Nanobody variants against bacterial aspartate/glutamate leucyltransferase

Target, aspartate/glutamate leucyltransferase: MHILNRDIEFVEEGRECSYFNEQVSDIRYRYLHSCSTEQYQLMLERGWRRFGKMHFVPECKACTKCISMRIDVANYKFSKSEKRVISKNKDTKLFIRPPSITMEHLNLYDKYHKFMNEKKNWPYSPIEPNEYIKSYVDAKEEYAKEFLYVRDDKLIGVALVDVLPKSISAIYCYYDHDYQDLSIGKFSVLAQIKIAKEMKIPYIYLGYWIKDHYSMGYKESYNPFEVLKNRASLDQDTIWEKYEL

Starting nanobody, numbered sequentially rather than by an antibody scheme: EVQLVESGGGLVQPGGSLRLSCAASGRTSIINNMAWYRQAPGKGRELVAGIVRSHTHAYADSVKGRFTISRDNAKNTLYLQMNSLRPEDTAVYYCAAGSAPEGNFFRVLESSFDYWGQGTLVTVSS

Modelled complex:
Amino acid sequence: MHILNRDIEFVEEGRECSYFNEQVSDIRYRYLHSCSTEQYQLMLERGWRRFGKMHFVPECKACTKCISMRIDVANYKFSKSEKRVISKNKDTKLFIRPPSITMEHLNLYDKYHKFMNEKKNWPYSPIEPNEYIKSYVDAKEEYAKEFLYVRDDKLIGVALVDVLPKSISAIYCYYDHDYQDLSIGKFSVLAQIKIAKEMKIPYIYLGYWIKDHYSMGYKESYNPFEVLKNRASLDQDTIWEKYEL
Amino acid sequence: EVQLVESGGGLVQPGGSLRLSCAASGRTSIINNMAWYRQAPGKGRELVAGIVRSHTHAYADSVKGRFTISRDNAKNTLYLQMNSLRPEDTAVYYCAAGSAPEGNFFRVLESSFDYWGQGTLVTVSS
């Protein structure tokens, strides 16, 4: 099967914004057959995100509320509540591997999204193995990792994470809601910060932050952090500024 | 089964316009995503424009601002209005349709389309 033998760049226009009902969302996409560590670092610094080989960045004509943010790892100090989450997870094992697919991945993914449908009204359809592969496994670059969270030999969480010399990028996280007292989603970000400190990686990219938004505002709790001030092309300089809460 | 028939191709001078049509027939109720692809001589097939909902459109960077995709659901017909045509737009233009759900992140990729038309030739030349 010949899926694609060249890179594709396109813009989706006119979609309803996922975060503001009255807004029109434009998103630029680049499907890259391969993406080097150097190229990806430049893209991350310019606000690009990815699922599999599909990279995207907001390009809305009027709205600028989706703000790219990155955690300042060097100056990060864990709060009292964050230390409690770390302590609750002292018996949670973390394994870091290249992305893969197993029945455990699919069952946990499905369990997570059923729960989110019931509790948060997220759209739900059963996951097809090929859709999981396209979103989470297809990119085979050395920076692509999965973080597996295991308790009592049971897989209770998976995070898709890119680990580069100068960046960690958190792509997606899903977990078993029966373990909600462990706060696996938050624990995964804290674990990434600990790893970044050990490896001397300066920034963690958490994607887009929307100030005061009920579901996209939580990222400001990971302070200190910086925000991207400009829409730079790959050959233009970026402007990152410390955000003052 | 779904059948797709393109029309509207032809010879046009640089700066000119053409409107392509793609009539869908058969089991059209299973169609969720549609797109125009093109293939220039000696090159691979590339995305031109895609539509998943009546007002959500995707455009290759090379055609953005010049081409407009639209769909008439009552007629099961996909359109491509091509303005300000350039010699590099010369290609066989293919209509594509598939059943990828609206939530599918990869819905405009070539692999998401199960049905293809035979193509219509567009030649942009003086």
């Amino acid at each position: 099967m010949h899926i694609l033998n060249r890179d594709i760049e396109f813009v989706e226009e006119g979609r309803e914004c996922s975060y503001f009902n009255e807004q029109v969302s434009d998103i630029r996409y680049r499907y890259l057959h391969s993406c080097s560590t150097e190229q990806y670092q430049l893209m991350l610094e310019r606000g690009w995100r990815r699922f599999g080989k599909m990279h995207f960045v907001p390009e809305c004509k009027a709205c600028t509320k989706c703000i790219s943010m990155r955690i300042d790892v060097a100056n990060y100090k864990f709060s009292k509540s964050e230390k409690r989450v770390i302590s609750k997870n002292k018996d949670t094992k973390l394994f870091i591997r290249p992305p893969s697919i197993t029945m455990e991945h699919l069952n946990l993914y499905d369990k997570y999204h059923k729960f989110m449908n019931e509790k948060k009204n997220w759209p739900y359809s059963p996951i097809e193995p090929n859709e999981y592969i396209k979103s989470y496994v297809d990119a085979k670059e050395e920076y692509a990792k999965e973080f597996l969270y295991v308790r009592d030999d049971k897989l209770i969480g998976v995070a898709l994470v890119d680990v580069l010399p100068k960046s960690i990028s958190a792509i997606y996280c899903y977990y078993d809601h029966d373990y909600q007292d462990l706060s696996i989603g938050k624990f995964s970000v804290l674990a990434q910060i600990k790893i970044a400190k050990e490896m001397k990686i300066p920034y963690i990219y958490l994607g887009y932050w929307i100030k005061d938004h009920y579901s996209m505002g939580y990222k400001e709790s990971y302070n200190p952090f910086e925000v991207l001030k400009n829409r730079a092309s790959l050959d233009q300089d970026t402007i990152w500024e410390k955000y003052e809460l | 089964e779904v059948q797709l028939v393109e029309s509207g191709g032809g010879l046009v001078q640089p700066g000119g316009s053409l409107r392509l049509s793609c009539a869908a027939s058969g089991r059209t109720s299973i169609i969720n995503n549609m797109a125009w692809y093109r293939q220039a001589p000696g090159k691979g097939r590339e995305l031109v424009a895609g539509i998943v909902r009546s007002h959500t459109h995707a455009y290759a960077d090379s055609v953005k601002g010049r081409f407009t995709i639209s769909r008439d659901n009552a007629k099961n017909t996909l359109y491509l209005q091509m303005n300000s045509l350039r010699p590099e737009d010369t290609a066989v233009y293919y209509c594509a349709a598939g059943s990828a759900p609206e939530g599918n992140f990869f819905r405009v990729l070539e692999s998401s389309f199960d049905y293809w038309g035979q193509g219509t030739l567009v030649t942009v030349s003086s």

All structures here were computed, so every effect on binding is a prediction and not a measurement.

1. The mutation S111I, in the nanobody's CDR3 loop, gave a variant far inferior to the starting sequence by the score. Ser111 had only grazed target Lys134, yet with isoleucine there the nanobody could not be placed reliably on the target. So slight a contact does not explain the result, though a bulky, branched side chain may have disturbed the loop's shape. The starting design remained the parent sequence, the base for further mutation.

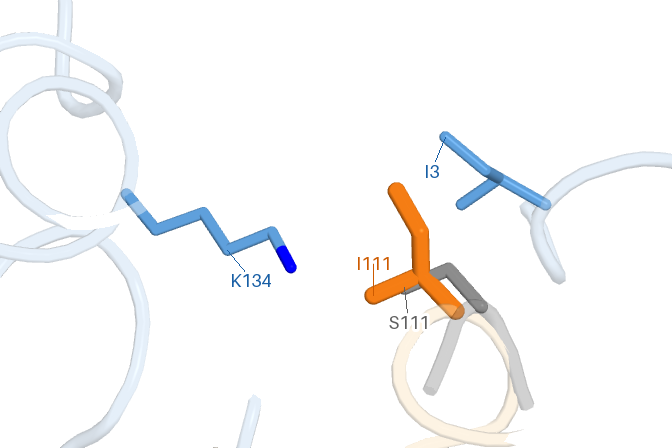
S111I near target Ile3 and Lys134, with the old side chain in gray, the new one in orange and target residues in blue. In every panel, a dashed line is a polar contact in that particular model; only those that persist from model to model count as bonds in the text.

2. T56R, in CDR2, was superior by the score. Thr56 had rested against target Arg15, whereas the longer, positively charged arginine formed a salt bridge with Glu12 on a target strand. It also lay near the like charge of Arg15, but the new attraction apparently outweighed that repulsion. This variant became the parent sequence.

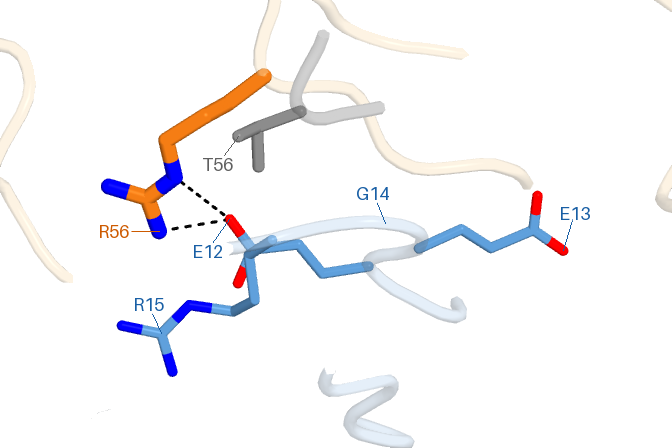
T56R beside target Glu12, Glu13, Gly14 and Arg15.

3. The CDR3 mutation R107Y proved superior to the parent sequence and was carried forward. Arg107 had formed a salt bridge with target Glu12, and tyrosine replaced it with a hydrogen bond to the same residue. With binder Arg56 already paired to that glutamate, a neutral partner may have suited the site better than another positive charge.

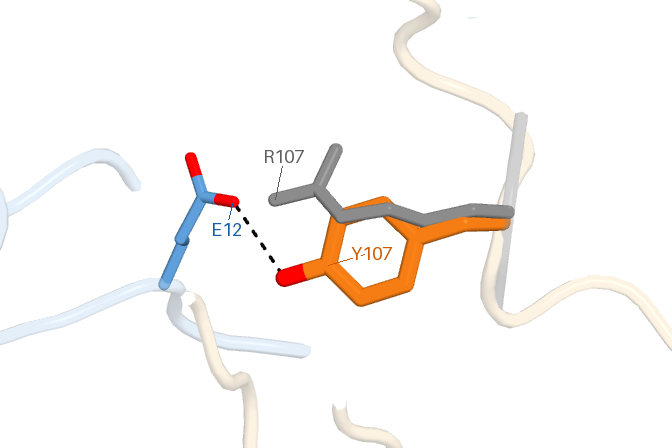
R107Y and target Glu12.

4. With F105I, also in CDR3, the variant was superior by the score and became the parent sequence. Phe105 had lain against Tyr29, Phe51 and Met54, a hydrophobic patch on the target's strands. Isoleucine kept Phe51 and Met54 but no longer reached Tyr29. The contacts alone do not account for the gain; perhaps the smaller nonpolar side chain fitted the patch with less strain.

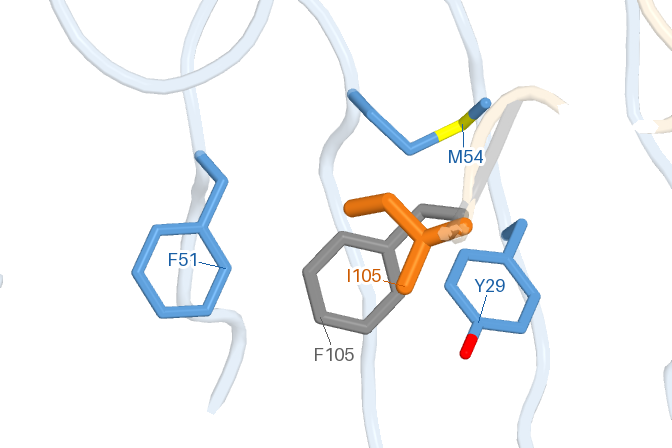
F105I among target Tyr29, Phe51 and Met54.

5. H57R, in CDR2, left the score about level and was not kept. His57 had been hydrogen-bonded backbone to backbone with target Glu13, with further hydrogen bonding to that residue's main chain. Arginine retained only the backbone pairing and formed no salt bridge with the glutamate. The main chain therefore seemed to matter more here than the choice between these side chains.

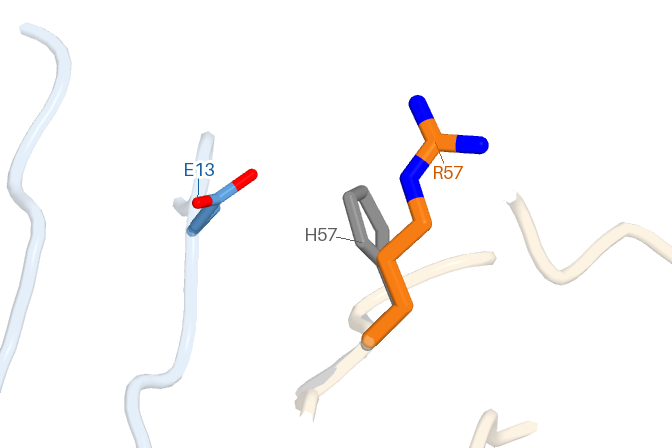
H57R next to target Glu13.

6. Reversing a CDR2 charge with R56E made the variant inferior by the score. Glutamate still lay against target Arg15 and now formed a salt bridge with it, but faced a like charge at target Glu12, the former partner of Arg56. Since arginine outperformed both threonine and glutamate, pairing with Glu12 appeared to be the more valuable use of this position. The parent sequence kept Arg56.

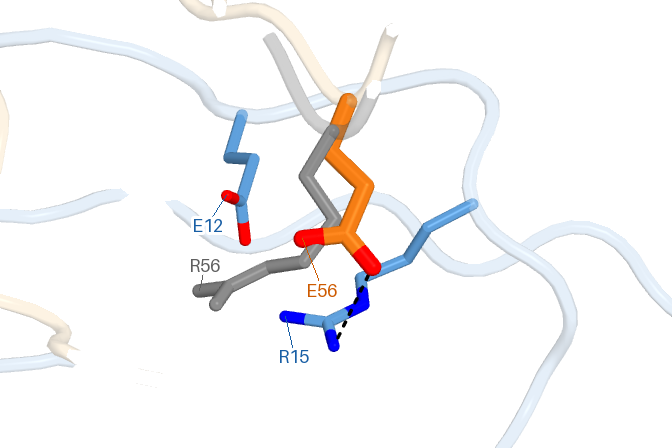
R56E with target Glu12 and Arg15.

7. The variant carrying E110N in CDR3 was far inferior to the parent sequence and was set aside. Glu110 had made only glancing contact with target Leu4, but the shorter, neutral asparagine left no dependable model of the complex. That contact offers little explanation. The glutamate's charge or length may instead have supported the loop's conformation.

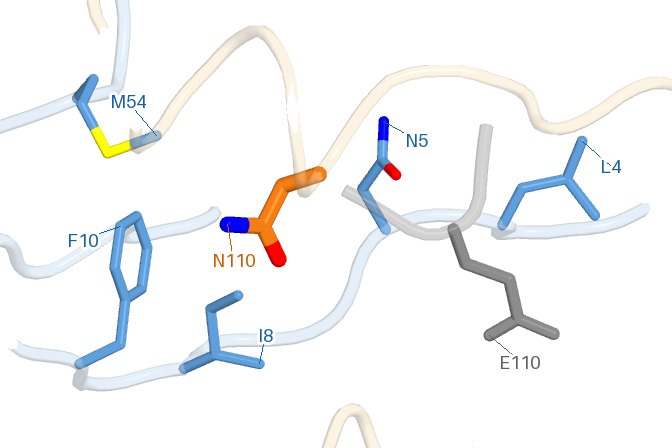
E110N, laid onto the parent sequence's pose, with target Leu4, Asn5, Ile8, Phe10 and Met54.

8. By the score, Y107D in CDR3 was far inferior. Tyr107 had both hydrogen-bonded to target Glu12 and leaned against it, whereas aspartate made no lasting contact with the target. Binder Ala58 also lost touch with target Glu12, and binder Tyr59 with target Glu13, although binder Ile105 gained target Tyr29. A short, negative side chain was probably a poor neighbor for the glutamate that both arginine and tyrosine had engaged. Tyr107 stayed.

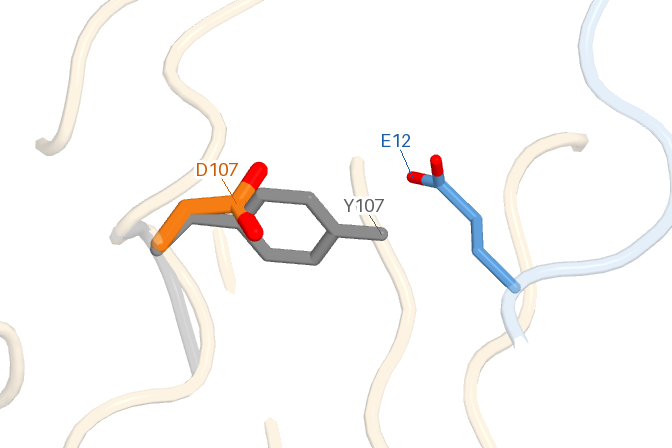
Y107D and target Glu12.

9. E110W placed a large aromatic side chain in CDR3, and the result was far inferior by the score. Where Glu110 had brushed target Leu4, the tryptophan variant had no convincing binding arrangement at all. Replacements as different as asparagine and tryptophan had fared alike, which suggested that losing glutamate mattered more than the size of its substitute, though the contacts did not show why. Glu110 was retained.

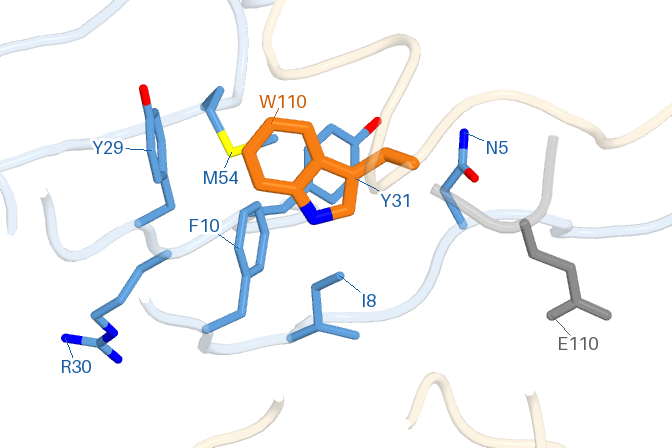
E110W, laid onto the parent sequence's pose, with target residues including Ile8, Phe10, Tyr29, Tyr31 and Met54.

10. Removing a CDR2 side chain with Y59G produced a far inferior variant, which was dropped. Tyr59 had paired its backbone with that of target Val11 and rested against target Glu13. Glycine held neither contact, and the nanobody shifted on the target. Binder Arg56 left target Glu12 and Arg15, and binder His57 lost its backbone hydrogen bond to Glu13. Glycine can form the same main-chain bonds as tyrosine, so its flexibility or lack of packing probably unsettled the segment.

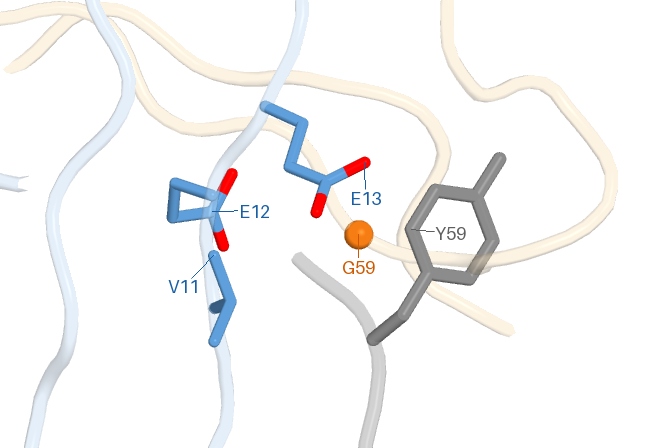
Y59G alongside target Val11, Glu12 and Glu13.

11. A58I, in CDR2, was far inferior by the score. Ala58 had sat against target Phe10 and Glu12; isoleucine kept these and added target Val11, while binder Ile105 reached target Tyr29. However, binder His57 lost its backbone bond to target Glu13, binder Tyr59 its packing there, and binder Tyr107 its hydrogen bond to Glu12. The extra bulk seemed to pry neighboring interactions apart, and the parent sequence kept alanine.

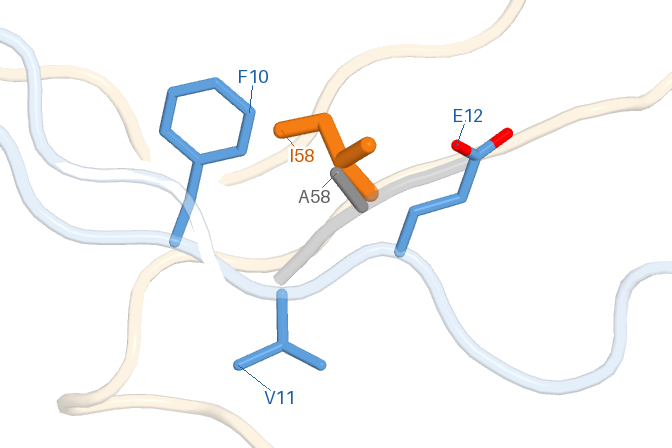
A58I against target Phe10, Val11 and Glu12.

12. Shortening a polar CDR3 side chain with N104S gave a superior variant by the score, and it became the parent sequence. Like asparagine, serine hydrogen-bonded to Glu131 on a target helix. The difference appeared next door, where binder Ile105 gained contact with target Tyr29. Serine may have let the loop settle more closely, although that same contact had also appeared in far inferior variants and was no guarantee of improvement.

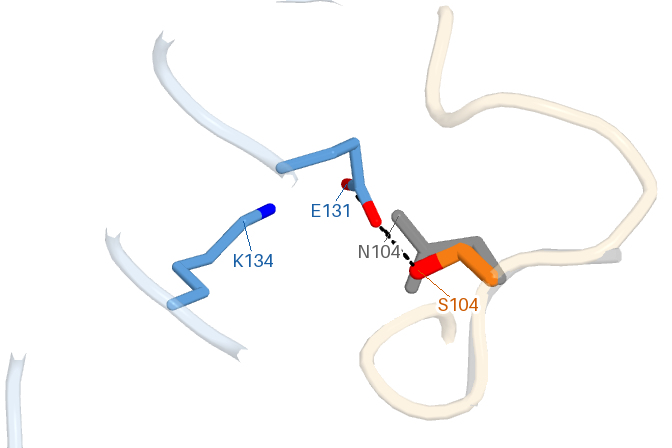
N104S near target Glu131 and Lys134.

13. The CDR3 variant V108L was comparable to the parent sequence by the score. Valine and leucine both made nonpolar contact with target Phe10. Elsewhere, binder Glu110 gained a salt bridge with target Arg6, while binder Leu109 lost contact with target Met54. These changes may have offset each other, and Val108 was kept.

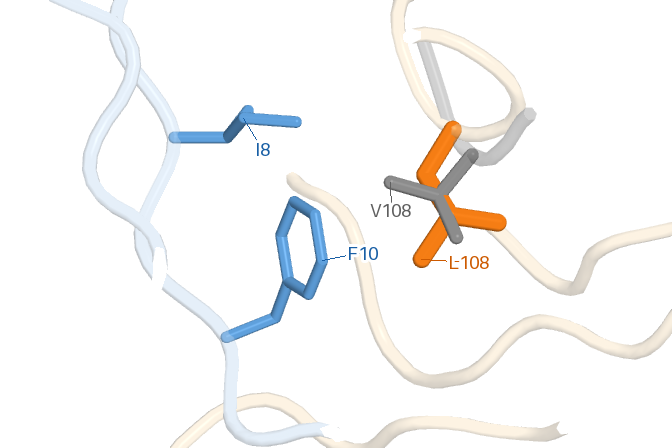
V108L with target Ile8 and Phe10.

14. Y59I, in CDR2, was neither superior nor inferior by the score and was not adopted. Isoleucine preserved both the backbone hydrogen bond to target Val11 and the packing against target Glu13. Binder framework residue Asp61 gained backbone pairing and packing with target Glu9, while binder Ile105 lost target Tyr29. Set beside the glycine result, this suggested that position 59 needed a substantial side chain, though not necessarily an aromatic one.

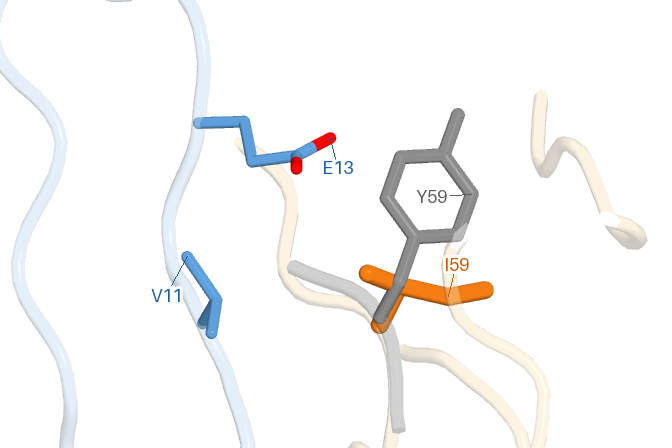
Y59I beside target Val11 and Glu13.

The best design overall combined T56R, N104S, F105I and R107Y. It was far superior to the starting nanobody by the score, and its interface was predicted with confidence.

Final sequence: EVQLVESGGGLVQPGGSLRLSCAASGRTSIINNMAWYRQAPGKGRELVAGIVRSHRHAYADSVKGRFTISRDNAKNTLYLQMNSLRPEDTAVYYCAAGSAPEGSIFYVLESSFDYWGQGTLVTVSS

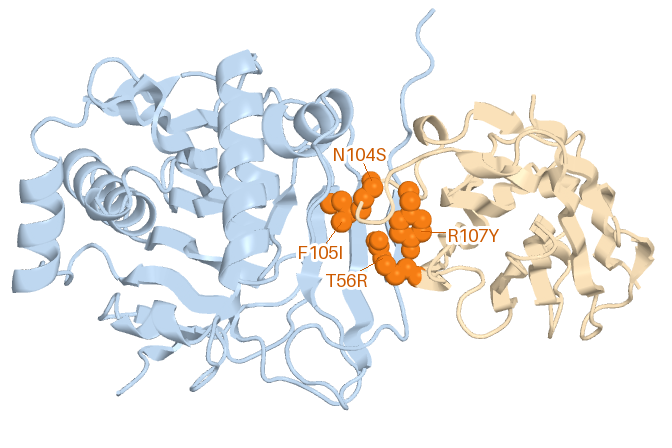
The whole final complex, with the target in pale blue, the nanobody in pale orange and the side chains that differ from the start as orange spheres.

The predictions favored a binder whose CDR2 backbone, at positions 57 and 59, paired with target Val11 and Glu13. Histidine or arginine served at 57 and tyrosine or isoleucine at 59, with a small alanine between them. Target Glu12 was best met by a positive arginine at binder position 56 and a neutral, hydrogen-bonding tyrosine at 107. In the framework, which was not varied, Leu47 touched target Phe10, and Asp61 and Lys64 formed salt bridges with target Arg28 and Glu59, respectively.

From CDR3, the predictions favored a small polar residue at 104 facing target Glu131, along with nonpolar side chains over the target's hydrophobic surface. Binder Ile105 covered target Tyr29, Phe51 and Met54, and valine or leucine at 108 met target Phe10. Binder Phe106 and Leu109, both untested, completed the packing around Met54.

The predictions disfavored acidic residues at binder positions 56 and 107, added bulk at 58 and glycine at 59. They also favored leaving binder Glu110 and Ser111 alone, since every replacement tried there was very costly despite how little either residue touched the target.